The target is a bacterial DUF1858 domain-containing protein: MEITKDISIEELVEQVPEAVSFLREKGIVCIICGEPVWGTLYEIASQKGFSDLEIEELVEGIARLKDKG

The starting antibody Fv, with heavy chain (HC) and light chain (LC) each numbered sequentially: VH: QVQLVQSGAEVKKPGASVKVSCKGSGYDFTDDAIHWVRQAPGQRLEWIGEIHPEYSTAKYNQKFKGRVTLTVDISASTAYMELSSLRSEDTAVYYCARLEKDPNGLYRLAIWGQGTLVTVSS VL: DVVMTQSPLSLPVTPGEPASISCRSSQSLVSLFGRTYLNWYLQKPGQSPQLLIYGVSNRESGVPDRFSGSGSGTDFTLKISRVEAEDVGVYYCMQITHQPTTFGQGTKVEIK

Modelled complex:
């Protein structure tokens, strides 16, 4: 399944576990109290102040992580 | 052909509001963010904000906090910029522009509207 | 906010000769993922800005090859190898790496 900015955090963590630490390093927390946070990558990153351009770069970075795994 | 077409010139009094429209055609309007930029006479360009049509999520230059509202109407393929509490300093040409990705994934603002002159005078 | 500083602000040129415009940013324009979103625009009188160069050195489709961009980090240059009469106008550098997006003061290029 292709990684897009519309992916839910739940799906993202399942498909690309390495994204959890990648996003944490960029200031985005995917898991709180053992549960994936509600929302899409776009929604969560926007709430953290990321621009639309920066969110597209996050998607690209996560896609590269998936290809390695 | 990809185009952004803006609404016509406006003349307003101080304290009023203005709403400028930007209609996109020739592409899927929900694909890309629309940016708003203005240029006062003889001045450099100034970024107002951006809005992503699919999410209707707007991000603003702090300079305009509380006075600007960006919205979209997806069914009309149109973005709007509303600026309230107008002052003479808000006299400018207002542009919309589309954030686009080149074939290699590199983003830029390539397609701009024709501009909308907003004049604020008493 | 990232301050963009252009030099010179006025550039009279003789057609057929080269021209060079400098743009310096107050902080690095390299994104978290290693890309540099520094763009160059030409604005002719009464017109919208026209994209010339994006991502430091990439020419937009339809832009003549006499225009080239270079630089890295905080220092960038636009060069016109042979200026033509149609190249007159105000040139702006612009960065979209950091929000808010910011522009240089402009460099007015005119025929002397």
């Amino acid at each position: 399944m292709e990684i897009t900015k519309d992916i839910s955090i739940e799906e993202l963590v399942e498909q690309v576990p390495e994204a959890v630490s990648f996003l944490r390093e960029k200031g985005i927390v995917c898991i709180i109290c053992g549960e994936p946070v509600w929302g899409t990558l776009y929604e969560i990153a926007s709430q953290k102040g990321f621009s639309d351009l920066e969110i597209e770069e996050l998607v690209e970075g996560i896609a590269r992580l998936k290809d390695k795994g | 052909q990809v185009q952004l077409v803006q609404s016509g010139a406006e003349v307003k009094k101080p304290g009023a509001s203005v709403k400028v429209s930007c209609k996109g055609s020739g592409y899927d309007f929900t694909d890309d963010a629309i940016h708003w930029v203005r240029q006062a006479p003889g001045q450099r360009l100034e970024w107002i904000g951006e809005i992503h049509p699919e999410y209707s999520t707007a991000k603003y230059n702090q300079k305009f906090k509380g006075r600007v509202t960006l919205t979209v109407d997806i069914s009309a393929s149109t973005a709007y910029m509303e600026l309230s509490s107008l002052r003479s300093e808000d006299t400018a040409v207002y542009y919309c522009a589309r954030l686009e990705k080149d074939p290699n994934g590199l983003y830029r603002l390539a397609i701009w509207g024709q501009g909308t002159l907003v004049t604020v005078s008493s | 906010d990232v301050v963009m500083t252009q030099s010179p602000l006025s550039l009279p040129v003789t057609p057929g000769e080269p021209a060079s415009i400098s743009c310096r940013s107050s902080q690095s324009l390299v994104s978290l993922f290693g890309r540099t979103y520094l763009n160059w625009y030409l604005q002719k009188p009464g017109q919208s800005p026209q994209l010339l160069i994006y991502g430091v050195s990439n020419r937009e489709s339809g832009v003549p090859d006499r225009f080239s961009g270079s630089g890295s980090g905080t220092d960038f240059t636009l060069k016109i190898s042979r200026v033509e009469a149609e190249d007159v106008g105000v040139y702006y550098c612009m960065q979209i790496t950091h929000q808010p997006t910011t522009f240089g003061q402009g460099t007015k290029v005119e025929i002397k």

All structures and outcomes here are computed predictions, not measurements.

Problem: HC T57 rests against target Y42. HC K59 hydrogen-bonds to target S46 and the F50 backbone, and forms a salt bridge with target D52. What does HC T57D + HC K59Y do?

Solution: It scores far below the starting design, which remains the template, the running best on which each trial builds. No reliable pose emerges, but losing lysine's charge beside an acidic patch is a likely cost.

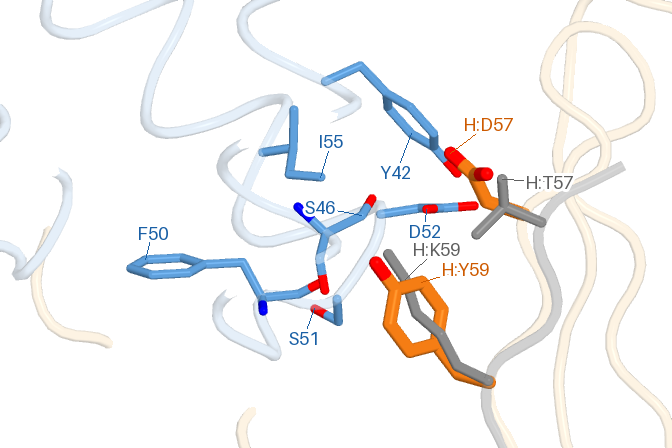
HC T57D + HC K59Y overlaid on the template's pose near target Y42, S46 and D52, with old side chains gray, new ones orange and target residues blue. These views use one predicted model apiece and draw its polar contacts as dashes; the description keeps to bonds found in a majority of the models.

Problem: LC F33 lies against target F22, K26, E57 and L58, and HC T57 against target Y42. How does HC T57D + LC F33H fare?

Solution: The pair is predicted to be damaging. Its contacts are uncertain, though both swaps bring polarity to partly hydrophobic surfaces, which may disfavor them.

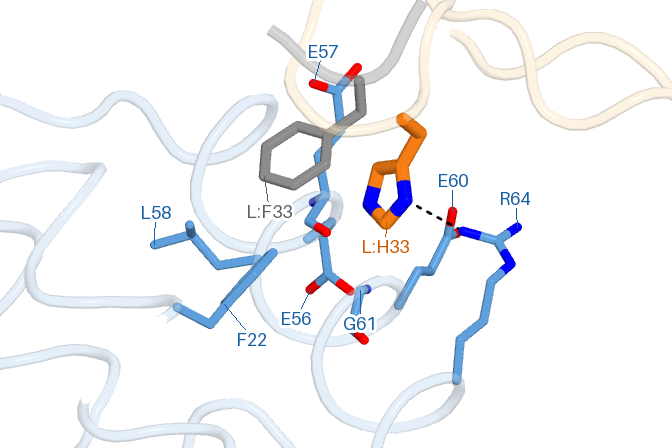
LC F33H near target F22, E57 and L58.

Problem: Starting from those same contacts, what about HC T57V + LC F33P?

Solution: This is predicted to be tolerated, scoring about level, and the template stays. Valine still meets target Y42, while proline touches only target E57. Either the phenyl ring is dispensable or the more hydrophobic valine offsets its loss.

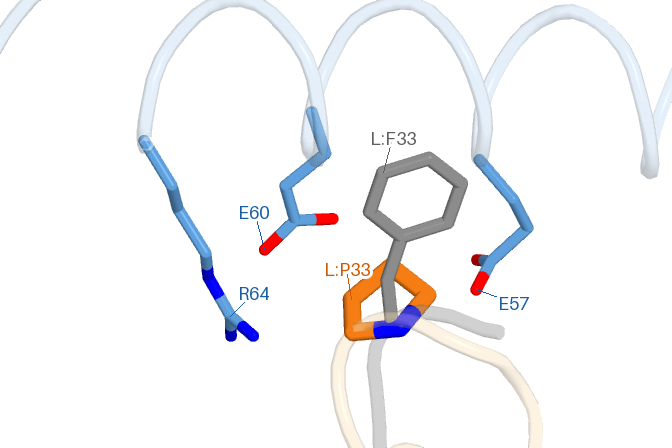
LC F33P near target E57, E60 and R64, with the old binder overlaid on the new pose.

Problem: HC H52 touches target Y42 and D52, while HC K59 bonds to target S46, F50 and D52. What follows from HC H52R + HC K59Y?

Solution: The variant scores below the template and cannot be placed with confidence. A positive charge at HC 52 apparently does not make up for the lysine's bonds.

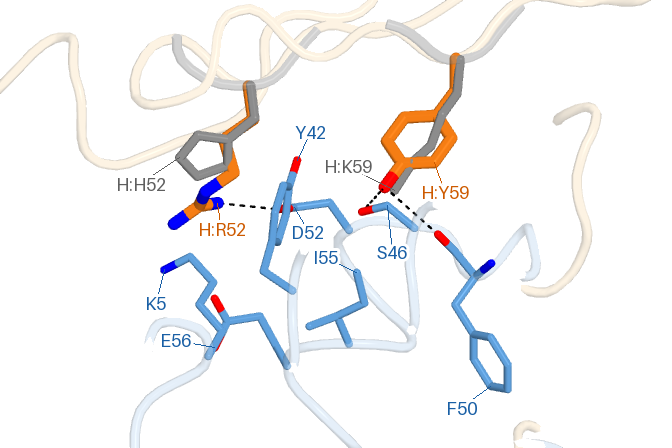
HC H52R + HC K59Y near target Y42, S46, F50 and D52.

Problem: HC E54 sits near the like-charged target D6. LC R35 pairs with target E60, close to target R64. What does HC E54K + LC R35K change?

Solution: It scores about the same and is not kept. HC K54 gains a salt bridge to target D6, and LC K35 retains arginine's attractive and repulsive neighbors. The contacts do not explain why the added bridge brings no gain.

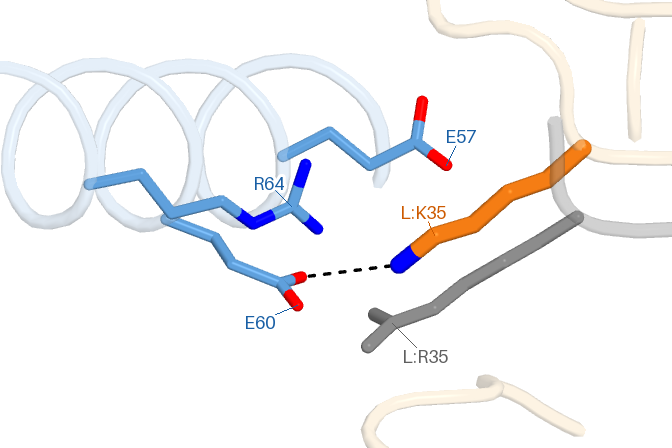
LC R35K near target E57, E60 and R64.

Problem: HC L99 and HC Y107 both press against target L53, and the tyrosine also reaches target E56. How does HC L99G + HC Y107V compare?

Solution: These swaps are predicted to be damaging. The pose is unresolved, but shrinking both CDR-H3 side chains probably leaves target L53 poorly covered.

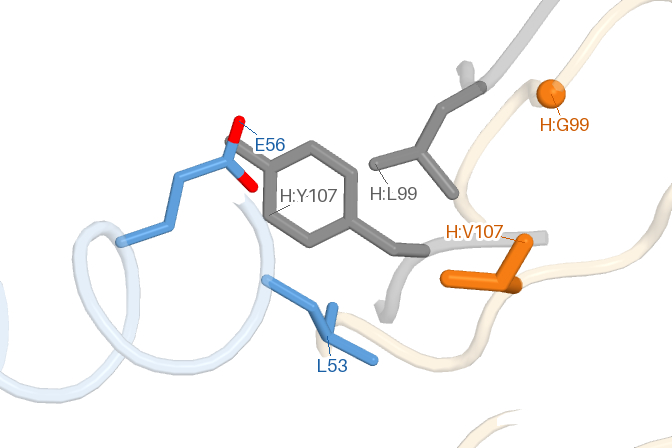
HC L99G + HC Y107V beside target L53 and E56.

Problem: LC I96 contacts target L53, while LC T97 only grazes target E54. What is the effect of LC I96M + LC T97R?

Solution: It scores below the template, with no dependable geometry. The longer, more flexible side chains may fit poorly here, despite the acid near the arginine.

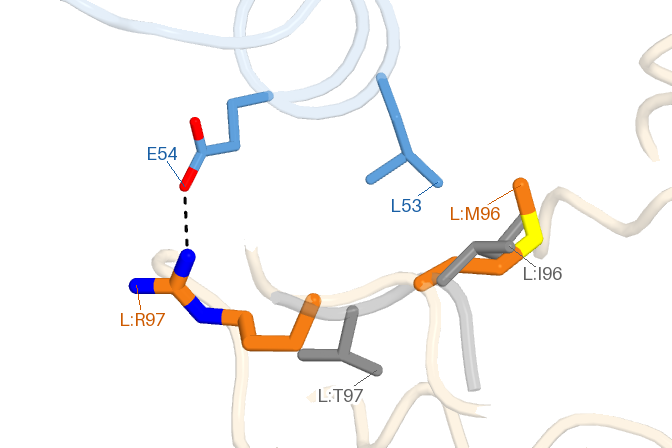
LC I96M + LC T97R beside target L53 and E54.

Problem: HC Y107 touches target L53 and E56. LC Y37 touches target L53 and hydrogen-bonds to target E57. What happens with HC Y107D + LC Y37L?

Solution: The combination is predicted to be severely damaging. Its placement is uncertain, but leucine cannot supply the hydrogen bond, and aspartate probably repels target E56.

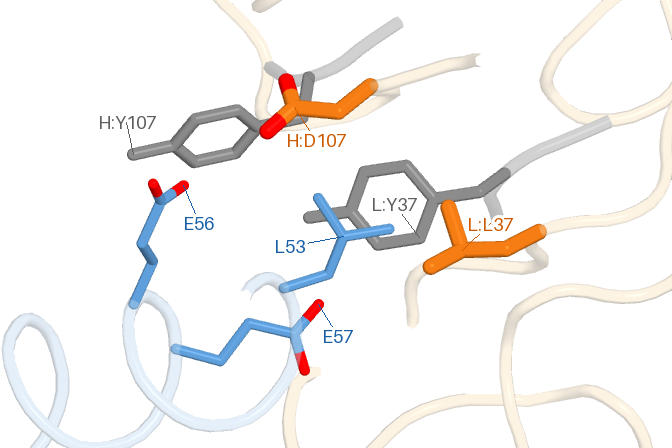
HC Y107D + LC Y37L near target L53, E56 and E57.

Problem: HC E50 lies against the similarly charged target D52, and LC Y37 engages target L53 and E57. Where does HC E50D + LC Y37K land?

Solution: It scores far below the template and yields no trustworthy pose. Both trials replacing LC Y37 fall sharply, suggesting that its ring and hydroxyl matter, although neither isolates it.

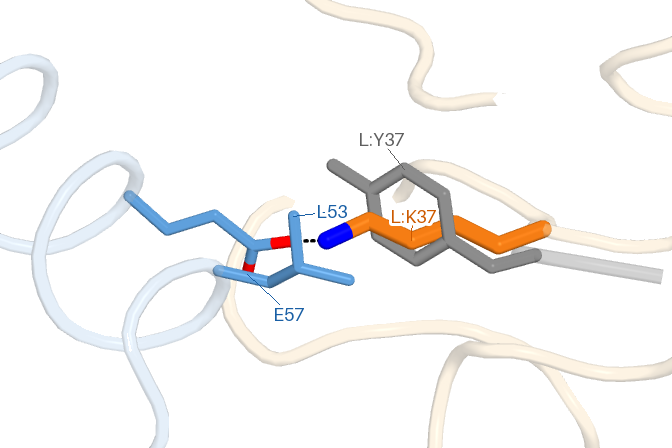
LC Y37K beside target L53 and E57.

Problem: HC T57 meets target Y42, and HC Y107 meets target L53 and E56. What does HC T57I + HC Y107L do?

Solution: This variant scores far above the template and replaces it. Isoleucine contacts target Y42 and S46, while leucine keeps target L53 and E56. Elsewhere, HC E50 gains a hydrogen bond to the target D52 backbone, HC Y55 another to target T40, and HC E54 a salt bridge to target K5. The aliphatic pair may let CDR-H2 settle more closely, though neither swap can be credited alone.

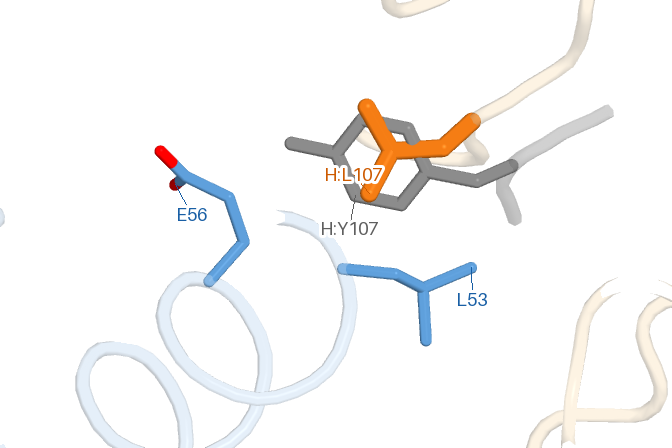
HC Y107L beside target L53 and E56.

Problem: HC A33 now just brushes target D52. HC Y55 hydrogen-bonds to target D6 and T40 and leans on target Y42 and E43. How does HC A33N + HC Y55K fare?

Solution: It is predicted to be strongly damaging. The new contacts cannot be assigned, but lysine is unlikely to reproduce tyrosine's combination of flat packing surface and hydrogen bonds.

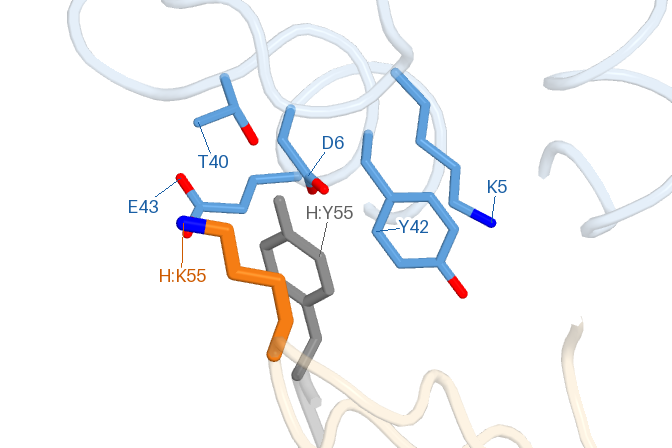
HC Y55K near target D6, T40, Y42 and E43.

Problem: HC I57 touches target Y42 and S46, and LC L32 touches target K26. What comes of HC I57L + LC L32W?

Solution: The result scores below the template. Leucine keeps the same partners, and tryptophan adds target E57 and L58, but LC F33 loses target L58. The bulky indole may displace its neighbor, or isoleucine's branching may fit better.

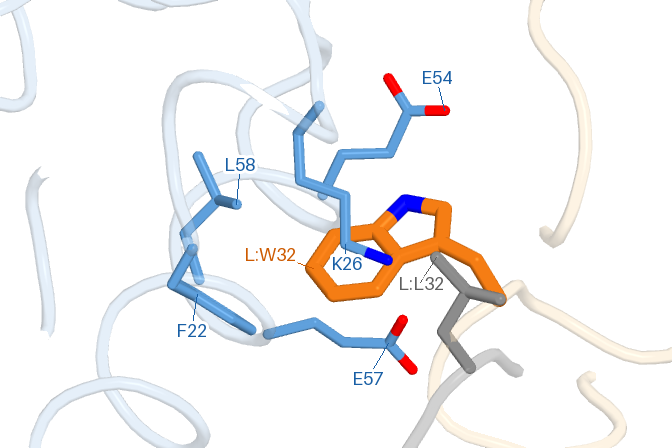
LC L32W near target K26, E57 and L58.

Problem: HC K101 lies against target E56 in a salt bridge, while HC I57 covers target Y42 and S46. What about HC I57T + HC K101R?

Solution: Together they score far below the template. Arginine preserves the bridge, but threonine hardly reaches either partner. That points to lost packing at HC 57, though arginine could contribute.

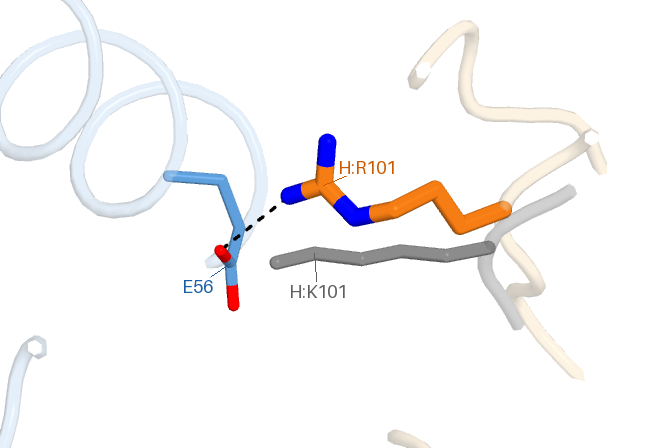
HC K101R beside target E56.

Problem: HC A33 makes only glancing contact with target D52, and LC L32 rests on target K26. How does HC A33T + LC L32D compare?

Solution: The pair is predicted to be advantageous and becomes the template. Threonine sits against target D52 and hydrogen-bonds to it, while aspartate forms a salt bridge with target K26. Each gives a charged target residue a complementary partner, so either or both may account for the gain.

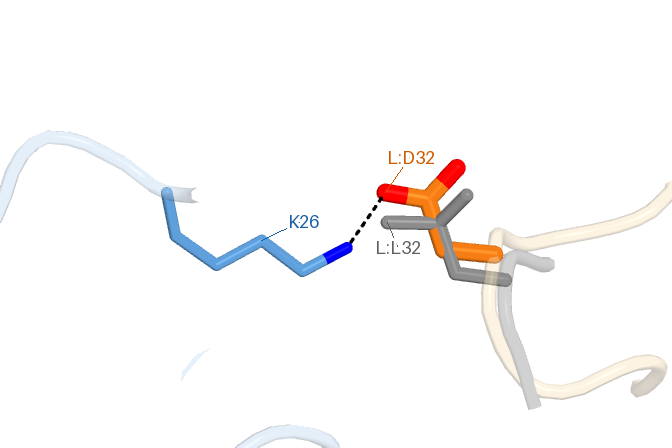
LC L32D beside target K26.

Problem: HC Y55 bonds to target D6 and T40 and touches target Y42 and E43. LC Q99 contacts target S51. What follows from HC Y55M + LC Q99H?

Solution: This scores far below the template. Methionine touches target K5, D6 and Y42 without hydrogen bonds, and histidine retains target S51. HC I57 picks up target E43, but HC H52 loses target Y42. Losing the tyrosine's bonds seems the likeliest cause.

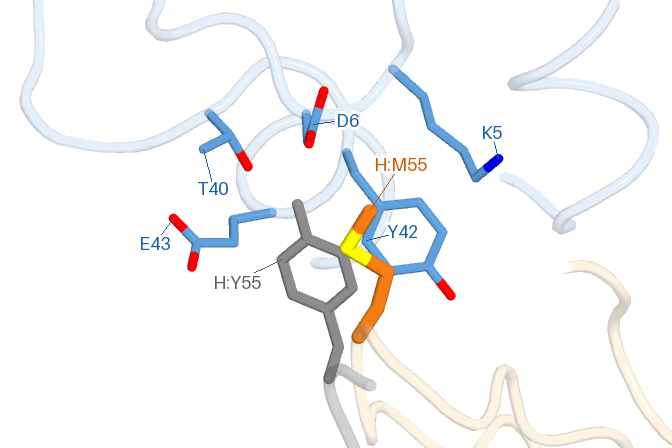
HC Y55M near target K5, D6, T40 and Y42.

Problem: HC T33 hydrogen-bonds to target D52, and LC D32 pairs with target K26. What does HC T33Y + LC D32Y do?

Solution: It is predicted to be damaging, so the template stands. HC Y33 touches target Y42, D52 and E56, with its hydrogen bond now going to E56, and HC E54 is no longer close to target D6. LC Y32 touches target K26 without a salt bridge. The added contacts apparently do not repay the lost polar pairings.

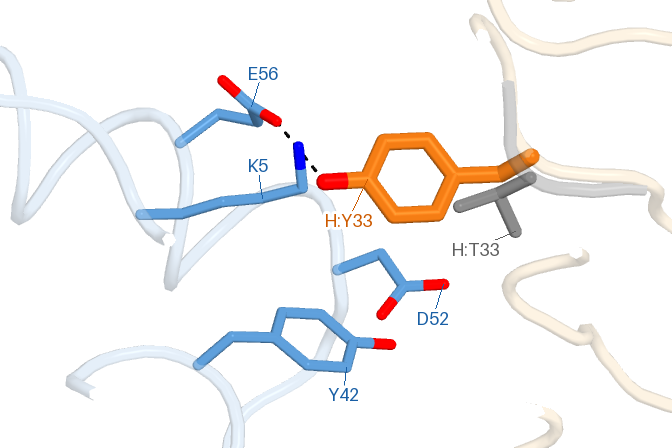
HC T33Y near target Y42, D52 and E56.

The best design carries HC A33T + HC T57I + HC Y107L + LC L32D and scores far above the start: VH: QVQLVQSGAEVKKPGASVKVSCKGSGYDFTDDTIHWVRQAPGQRLEWIGEIHPEYSIAKYNQKFKGRVTLTVDISASTAYMELSSLRSEDTAVYYCARLEKDPNGLLRLAIWGQGTLVTVSS VL: DVVMTQSPLSLPVTPGEPASISCRSSQSLVSDFGRTYLNWYLQKPGQSPQLLIYGVSNRESGVPDRFSGSGSGTDFTLKISRVEAEDVGVYYCMQITHQPTTFGQGTKVEIK

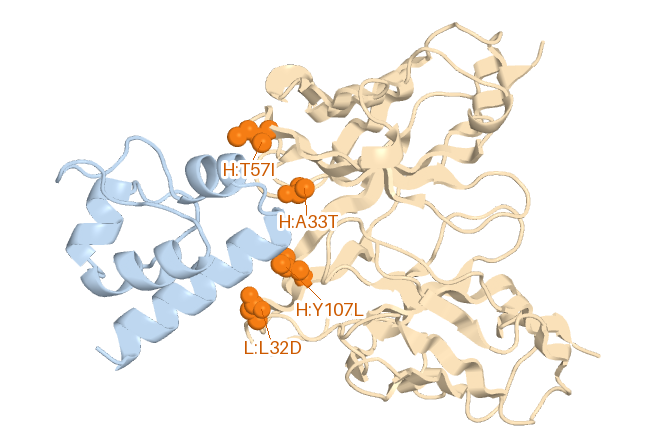
The final complex, with the target pale blue, the binder pale orange and side chains that differ from the start as orange spheres.

The predictions favor hydrophobic packing bordered by matched polar partners, although paired swaps leave individual contributions uncertain. Around target Y42, they favor isoleucine at HC 57 and a hydrogen-bonding tyrosine at HC 55. Around target L53, they favor aliphatic residues at HC 107 and LC 96, with tyrosine at LC 37 also bonding to target E57. The target's charges are best met by threonine at HC 33 and lysine at HC 59 for D52, lysine at HC 101 for E56, and aspartate at LC 32 for K26.

They disfavor designs that replace HC Y55, HC K59 or LC Y37, put aspartate at HC 57 or HC 107, shrink HC 99 and HC 107 together, or place a bulky aromatic at LC 32.